Biochemist: The target is ribonuclease VapC from Actinomycetota: MKVIDASAFIDSVSHGERGPALGLHLEDDLFAPDLLVSEVLAFLRRKLQQGKLTQAEADDLVQRFRRAPIEYLHTWPYAEQIWQWRHTMTAYDATYVALAADLGATLVTSDLRLARAAAGLVPVIAV

The starting nanobody, numbered sequentially along its chain, is: QVQLQESGGGLVQAGGSLRLSCAASGNTSDINVMGWYRQAPGKEREFVAAITDRGSTNYADSVKGRFTISRDNAKNTVYLQMNSLKPEDTAVYYCASLAPEYWGQGTQVTVSS

Predicted starting complex, target first:
């Protein structure tokens, strides 16, 4: 089992240098909190507004995201745990870490801030 | 609040089987994932298996192929079928959610050689 964040999804579908390495780690069952949907779509919207994606490219990535074989779990059961970790990580980061802990899963991310926050709490693959 | 109650532990010969049950009561909509954990004397508690509401499962490497986690959502019950038991499987087995954190009281499993 792997829990992925928005950085891992985006980089896995991009032509960047991290895509192949992330692709190997994503050959497992994938899980995410429902928060992932908002984060991916917000990222794509931002890239579109910056002119770093065309509308056609953004629409294609949205469809690829919709078809990605990710099992989504609700965020709200983690509210107390997210609050307990408020001094060491953001609420967004704590959501991914709490799900990974609950599943006994490995967190896969290319966000070094999230990777550092999760270290010692859950197994992390930082790419 | 959620309360978890394990049952089905006991003494079994090596190579034998046991089935553990975990009954959940209360507001179980607070739980995404149910798991089994075990603690042997003098050791730290370790992950055994987890299952999601949709039935996706995860296992520790030490139990893969021998243990099966399952659930009956109508009964709010999670099961651990333990086959091909070894003396090193001897532990107190806990049903749990880690986030939010809920623990059962534990059930003893003893595997004799």
């Amino acid at each position: 089992m792997k829990v992925i964040d928005a950085s891992a999804f985006i980089d896995s579908v991009s032509h960047g240098e991290r895509g192949p390495a992330l692709g190997l780690h994503l050959e497992d069952d994938l899980f995410a909190p429902d928060l992932l949907v908002s984060e991916v779509l917000a990222f794509l919207r931002r890239k579109l507004q910056q002119g770093k994606l065309t509308q056609a490219e953004a629409d294609d990535l949205v469809q690829r995201f919709r078809r990605a074989p990710i099992e989504y779990l609700h965020t709200w059961p983690y509210a107390e745990q997210i609050w307990q970790w408020r001094h060491t990580m953001t609420a967004y980061d704590a959501t991914y870490v709490a799900l990974a802990a609950d599943l006994g899963a490995t967190l896969v991310t290319s966000d070094l801030r999230l990777a550092r926050a999760a270290a010692g709490l859950v197994p992390v693959i930082a790419v | 609040q959620v309360q978890l109650q394990e049952s089905g532990g006991g003494l079994v010969q090596a190579g034998g089987s046991l089935r553990l049950s975990c009954a959940a009561s209360g507001n179980t909509s607070d739980i995404n994932v149910m798991g089994w954990y075990r603690q042997a004397p003098g050791k730290e508690r370790e992950f055994v298996a987890a299952i999601t509401d949709r039935g996706s499962t995860n296992y520790a490497d030490s139990v893969k192929g021998r243990f099966t986690i399952s659930r009956d959502n109508a009964k709010n019950t999670v099961y651990l079928q333990m086959n091909s038991l070894k003396p090193e499987d001897t532990a107190v087995y806990y049903c749990a959610s880690l986030a939010p954190e809920y623990w059962g009281q534990g059930t003893q499993v003893t595997v004799s050689s």

Structural biologist: Every structure and binding outcome here is computed rather than measured.

Biochemist: Tell me whether changing the binder's asparagine 32 to methionine and proline 100 to histidine affects binding.

Structural biologist: It seems to: predicted binding improves greatly, and this becomes the running best. In CDR1, Met32 gives up hydrogen bonds to the target's His74 backbone and Tyr78, but lies against Leu73, His74, Pro77 and Tyr78, a largely nonpolar patch that plausibly suits it. In CDR3, His100 leaves the target's Pro77 and hydrogen-bonds to its Ala101 backbone, as does the binder's framework Tyr37. Either substitution could account for the gain.

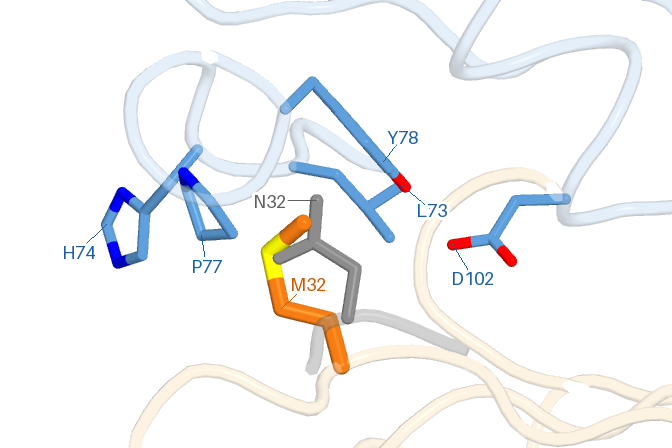
Asparagine 32 to methionine near target Leu73, His74, Pro77 and Tyr78, with the old side chain gray, the new one orange and target residues blue. Throughout, dashed lines are the polar contacts of just the one model drawn; some don't hold up in repeat predictions, and the text doesn't count them.

Biochemist: Classify serine 56 to tyrosine as affinity-enhancing, affinity-reducing or neutral.

Structural biologist: Neutral in the prediction, so the running best stays. Ser56, in CDR2, touches the target's Phe31 and hydrogen-bonds to its Glu71. Tyrosine covers both and reaches Asp29, but that hydrogen bond goes, as does the one from the binder's Thr52 to Glu71. Extra packing may offset the losses.

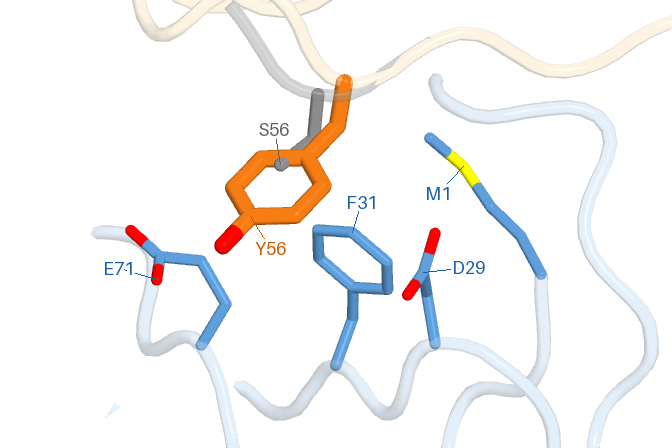
Serine 56 to tyrosine near target Asp29, Phe31 and Glu71.

Biochemist: How do asparagine 58 to serine and glutamate 101 to valine change affinity?

Structural biologist: They probably lower it sharply, and neither is kept. Asn58, in CDR2, rests on the target's Met1 and hydrogen-bonds to the backbone of Leu103 and Gly104. The shorter serine loses the Gly104 bond. Val101, in CDR3, removes a like-charge pairing with the target's Glu80, which should help, so I suspect the serine.

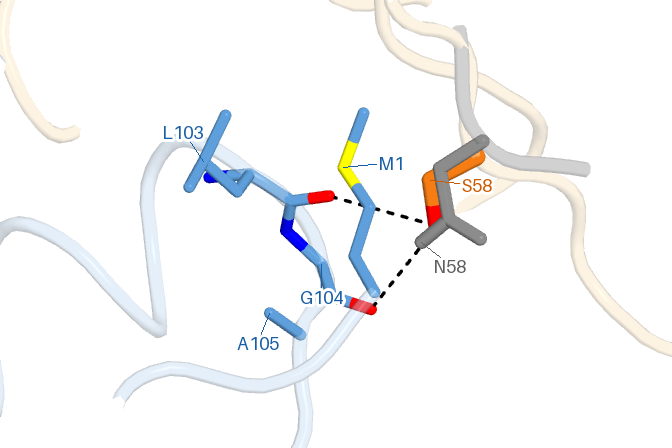
Asparagine 58 to serine near target Met1, Leu103 and Gly104.

Biochemist: Were the binder to carry threonine 52 to glutamine and threonine 57 to serine, how would it fare?

Structural biologist: Likely far worse than the running best, with no reliable placement on the target. Of these CDR2 residues, Thr52 hydrogen-bonds to the target's Glu71, while Thr57 only grazes Met1. The longer glutamine may not fit, but the effects can't be separated.

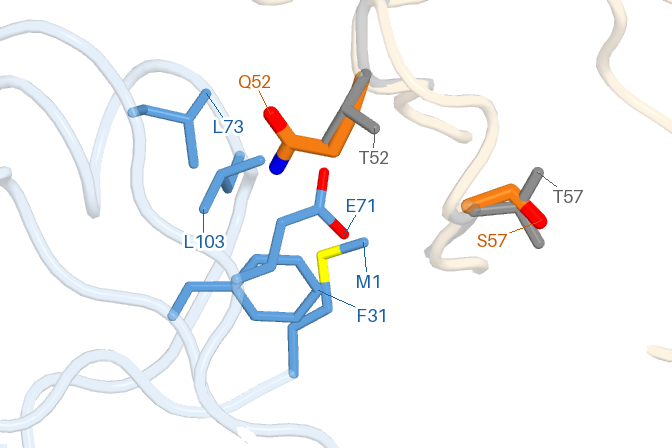
Threonine 52 to glutamine and threonine 57 to serine, laid onto the earlier design's pose near target Met1 and Glu71.

Biochemist: Is the variant with serine 56 to alanine and asparagine 58 to leucine a poorer binder than the running best?

Structural biologist: Yes, it is predicted to be much poorer, and its binding position is uncertain. Neither new side chain can hydrogen-bond, as the old ones do to the target's Glu71, Leu103 and Gly104. Since tyrosine at 56 loses its bond harmlessly, Leu58 is the likelier cause.

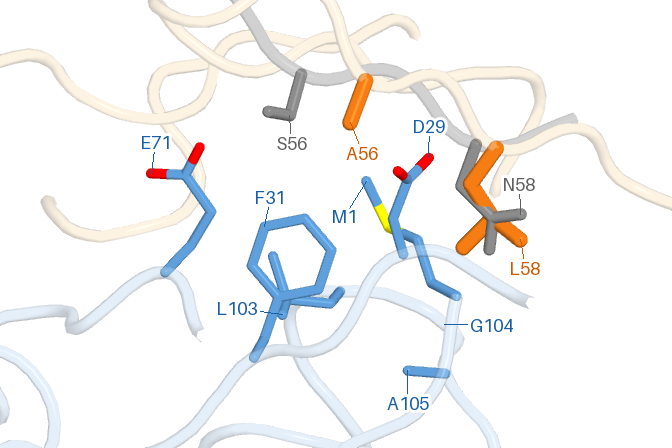
Serine 56 to alanine and asparagine 58 to leucine near target Phe31, Glu71, Leu103 and Gly104.

Biochemist: Tell me whether valine 33 to threonine with asparagine 58 to lysine affects binding.

Structural biologist: It seems to: predicted binding weakens greatly, and no convincing complex emerges. Val33, in CDR1, sits against the target's Asp102 and Leu103. Threonine brings a hydroxyl to that spot, while lysine replaces a compact amide with a long, charged chain. Either could be responsible.

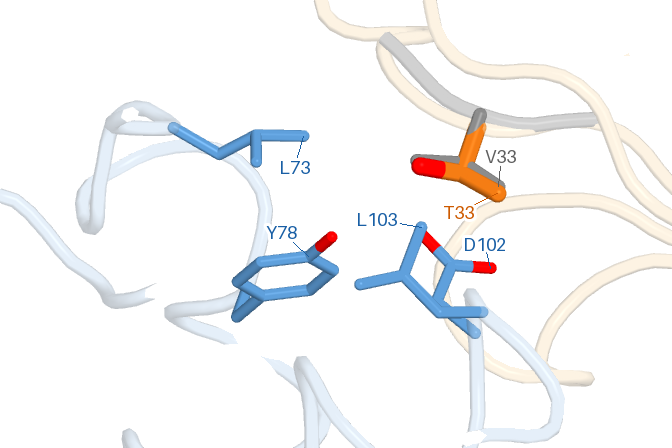
Valine 33 to threonine, laid onto the earlier design's pose near target Asp102 and Leu103.

Biochemist: How would you classify valine 33 to tyrosine with threonine 57 to leucine?

Structural biologist: Strongly affinity-reducing in the prediction, again without a dependable pose. Tyrosine may be too large for valine's place against the target's Asp102 and Leu103, although Leu57, replacing a residue at the fringe of the interface, could contribute.

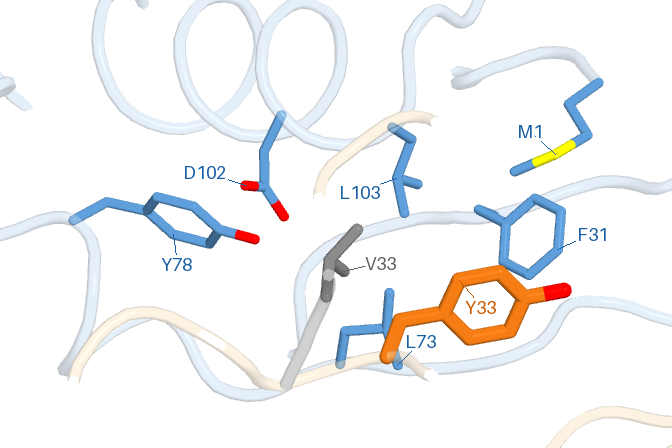
Valine 33 to tyrosine near target Leu73, Tyr78, Asp102 and Leu103.

Biochemist: How do valine 33 to threonine and leucine 98 to methionine change affinity?

Structural biologist: They probably lower it a great deal, so both are dropped. Thr33 keeps valine's contacts and adds a hydrogen bond to the target's Asp102. Met98, in CDR3, still touches the target's Pro77 but lacks leucine's backbone bond to Asp102. Burying a hydroxyl beside Leu103 may cost more than its bond repays, though neither substitution is isolated.

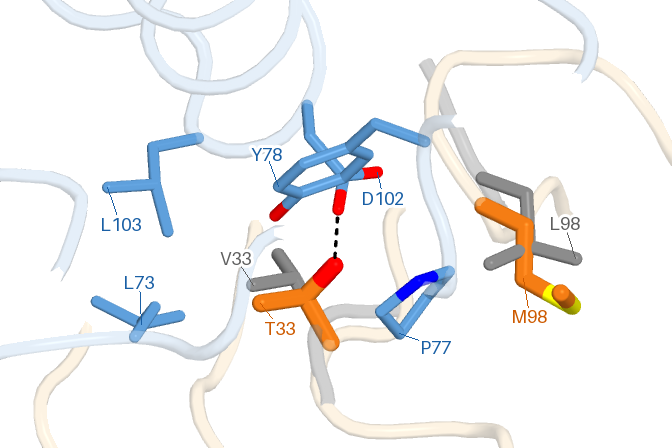
Valine 33 to threonine and leucine 98 to methionine near target Pro77, Asp102 and Leu103.

Biochemist: With aspartate 30 to asparagine and glutamate 101 to isoleucine, how would the binder fare?

Structural biologist: Likely better, and both enter the running best. Asn30, in CDR1, meets the target's Trp76 and Pro77 just as aspartate does. Ile101 removes the negative charge beside the target's Glu80 and extends along that helix to Gln81 and Gln84. That is the more visible explanation, but losing the charge at 30 may also help.

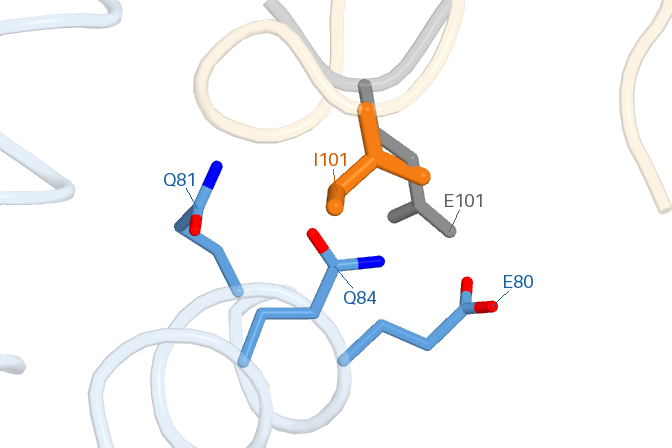
Glutamate 101 to isoleucine near target Glu80, Gln81 and Gln84.

Biochemist: Is the leucine 98 to histidine variant a poorer binder than the running best?

Structural biologist: No, it is predicted to bind better, and becomes the running best. His98 stays against the target's Pro77 and loses the backbone bond to Asp102, so the contacts don't explain the gain. This does suggest that losing the same bond isn't enough to explain the Met98 variant's decline.

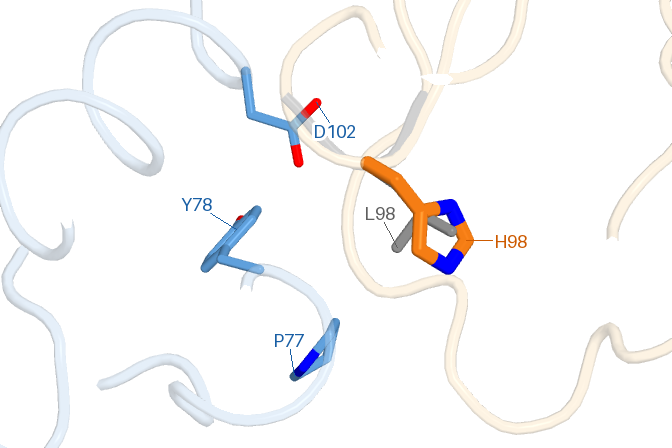
Leucine 98 to histidine near target Pro77, Tyr78 and Asp102.

Biochemist: Tell me whether serine 56 to aspartate with asparagine 58 to histidine affects binding.

Structural biologist: It seems to: modelled binding weakens greatly, and neither is kept. His58 preserves the backbone bonds to the target's Leu103 and Gly104. Asp56, however, puts a negative charge beside the target's Glu71, which loses its bonds to the binder's residues 52 and 56 while gaining a salt bridge from Arg54. Repulsion is plausible, though histidine's bulk may matter too.

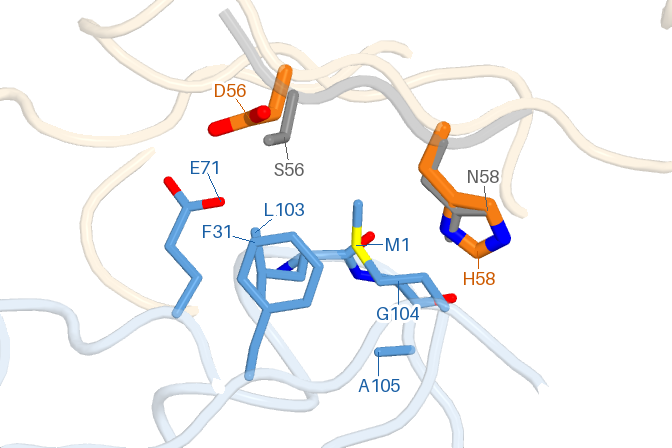
Serine 56 to aspartate and asparagine 58 to histidine near target Glu71, Leu103 and Gly104.

Biochemist: Classify the variant with asparagine 30 to glycine and arginine 54 to glycine.

Structural biologist: Neutral, by the prediction, and the running best stands. Gly30 hardly reaches the target's Trp76 and Pro77, and Gly54, in CDR2, nearly loses touch with Glu71. Both side chains appear dispensable, though a new backbone bond from the binder's Ala99 to the target's Gln81 may compensate.

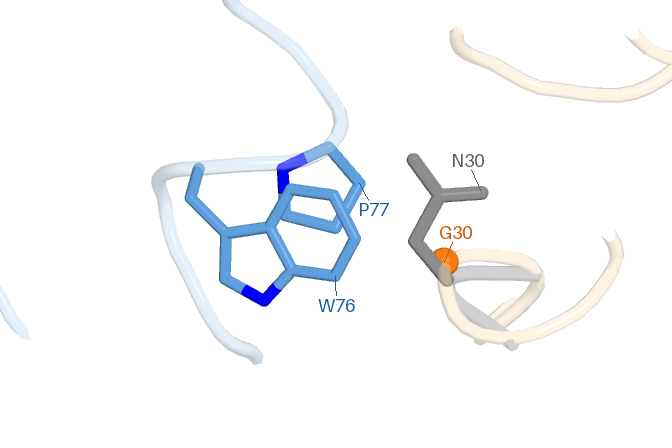
Asparagine 30 to glycine near target Trp76 and Pro77.

Biochemist: How do serine 56 to asparagine and serine 97 to threonine change affinity?

Structural biologist: They probably leave it unchanged, and aren't carried forward. Asn56 still touches the target's Phe31. Glu71 loses its bonds to the binder's residues 52 and 56, but Arg54 forms a salt bridge with it and bonds to the target's Tyr72 backbone, perhaps an even trade. Residue 97, in CDR3, only brushes Asp102 either way.

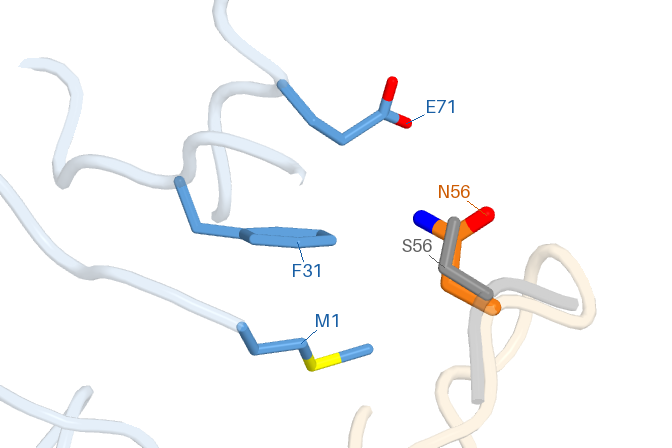
Serine 56 to asparagine near target Phe31 and Glu71.

Biochemist: Were the binder to carry serine 56 to tyrosine and isoleucine 101 to glycine, how would it fare?

Structural biologist: Likely worse than the running best. Tyr56 touches the target's Phe31 and this time hydrogen-bonds to Glu71, while Gly101 gives up isoleucine's hold on Glu80 and Gln81. Tyrosine alone is neutral in an earlier design, which points to the missing side chain at 101.

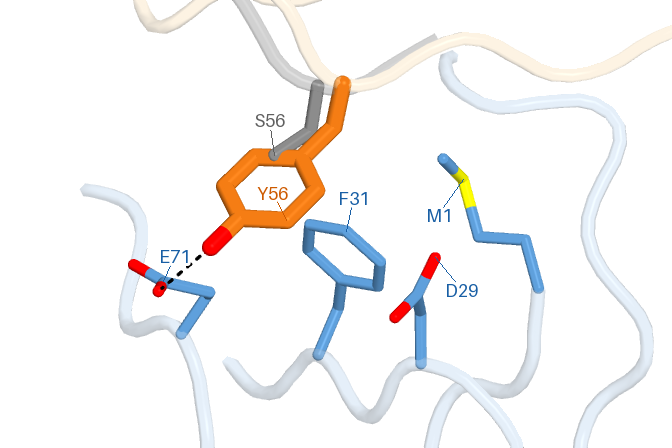
Serine 56 to tyrosine near target Asp29, Phe31 and Glu71.

Biochemist: Is the variant with alanine 50 to phenylalanine and asparagine 58 to glycine a poorer binder?

Structural biologist: Yes, far poorer in the prediction, which can't place it with confidence. Ala50, in CDR2, lies against the target's Leu103, where a ring may have no room. Glycine also removes the amide that engages the Leu103 and Gly104 backbone. Either might suffice.

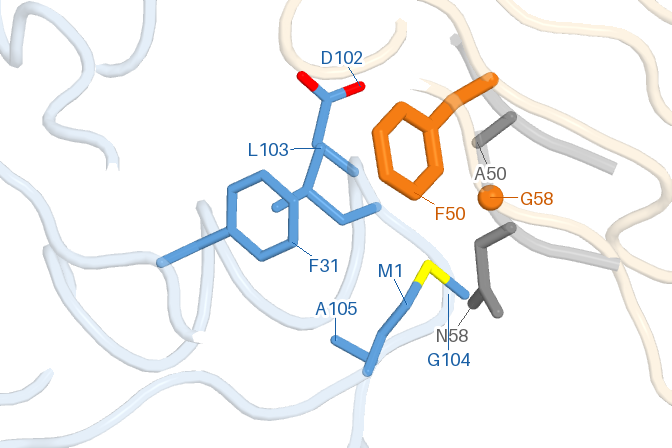
Alanine 50 to phenylalanine and asparagine 58 to glycine near target Leu103 and Gly104.

Biochemist: Tell me whether serine 56 to proline with alanine 99 to valine affects binding.

Structural biologist: It seems to: computed binding falls steeply, so neither stays. Pro56 touches the target's Phe31 but loses the Glu71 bond, much as the tolerated asparagine does. Val99, in CDR3, keeps alanine's contacts with the target's Tyr78, Gln81 and Ala98 and its backbone bond to Asp102, which it now also presses against. The contacts offer little explanation; proline may strain its loop, or valine may crowd the site.

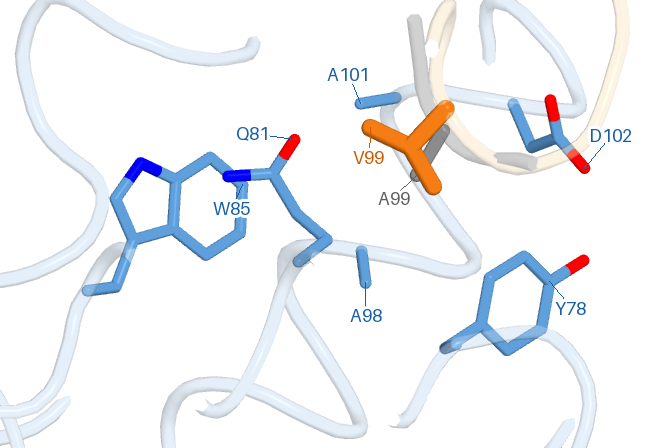
Alanine 99 to valine near target Tyr78, Gln81, Ala98 and Asp102.

Biochemist: How would you classify asparagine 58 to tryptophan?

Structural biologist: Strongly affinity-reducing, as predicted, with no credible docking arrangement, so asparagine stays. Here position 58 alone is responsible. The bulky indole probably can't fit beside the target's Met1 while reproducing the bonds to Leu103 and Gly104.

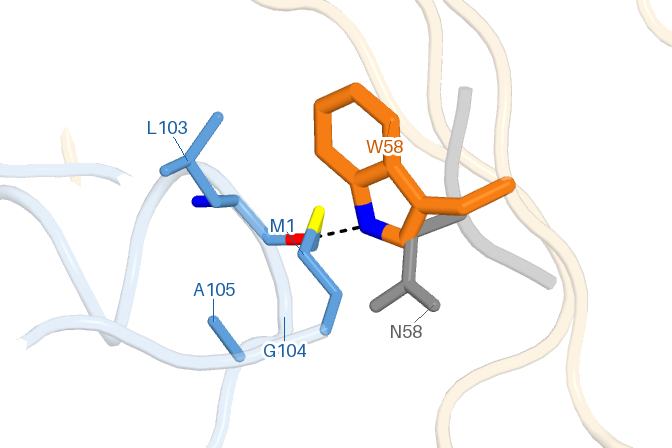
Asparagine 58 to tryptophan near target Met1, Leu103 and Gly104.

Biochemist: How do serine 56 to arginine and histidine 100 to tryptophan change affinity?

Structural biologist: They probably raise it, and both are kept. Arg56 retains the contact with the target's Phe31 and forms salt bridges with Asp29 and Glu71, although the binder's Thr52 and Arg54 let go of Glu71. Trp100 trades histidine's hydrogen bond for nonpolar contact with the target's Trp85, Ala101 and Leu121. Both suit their surroundings, and the credit can't be divided.

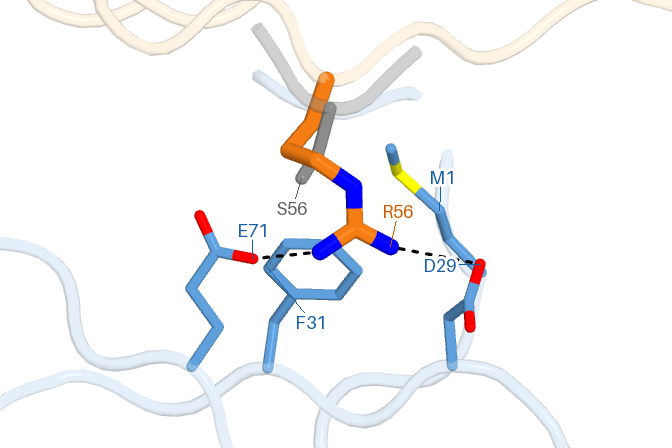
Serine 56 to arginine near target Asp29, Phe31 and Glu71.

Biochemist: Which design is best overall?

Structural biologist: That last one, predicted to bind far better than the start, with a confidently modelled interface. It carries Asn30, Met32, Arg56, His98, Trp100 and Ile101: QVQLQESGGGLVQAGGSLRLSCAASGNTSNIMVMGWYRQAPGKEREFVAAITDRGRTNYADSVKGRFTISRDNAKNTVYLQMNSLKPEDTAVYYCASHAWIYWGQGTQVTVSS

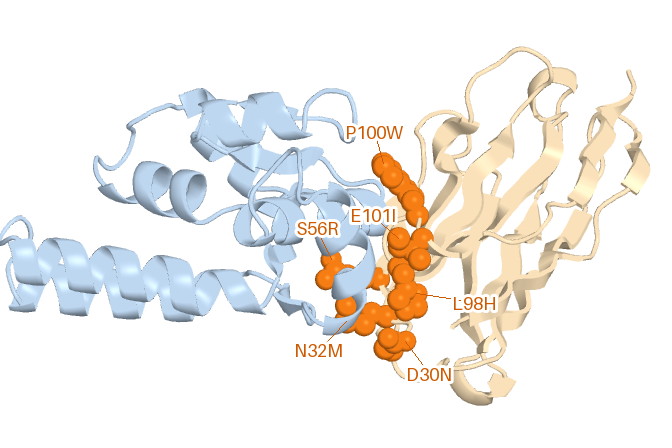
The final complex, with the target pale blue, the binder pale orange and side chains that differ from the start as orange spheres.

Biochemist: What does this target want from a binder?

Structural biologist: The predictions favor a compact core around the target's Asp102, Leu103 and Gly104: Asn58 to hydrogen-bond with the backbone, and small nonpolar Val33, Ala50 and Ala99. Every variant altering one of these fares much worse, though only position 58 is changed alone.

Around that core, they favor Met32 on the Leu73 to Tyr78 patch, His98 against Pro77, a large aromatic at 100 toward Trp85 and Leu121, Ile101 along the Glu80 helix, and a positive charge at 56 between Asp29 and Glu71. Except for His98, these preferences come from paired substitutions. The side chains at 30 and 54 seem to matter little. The predictions argue against acidic residues facing Glu71 or Glu80, extra bulk in the core, a polar residue at 33, and glycine at 101.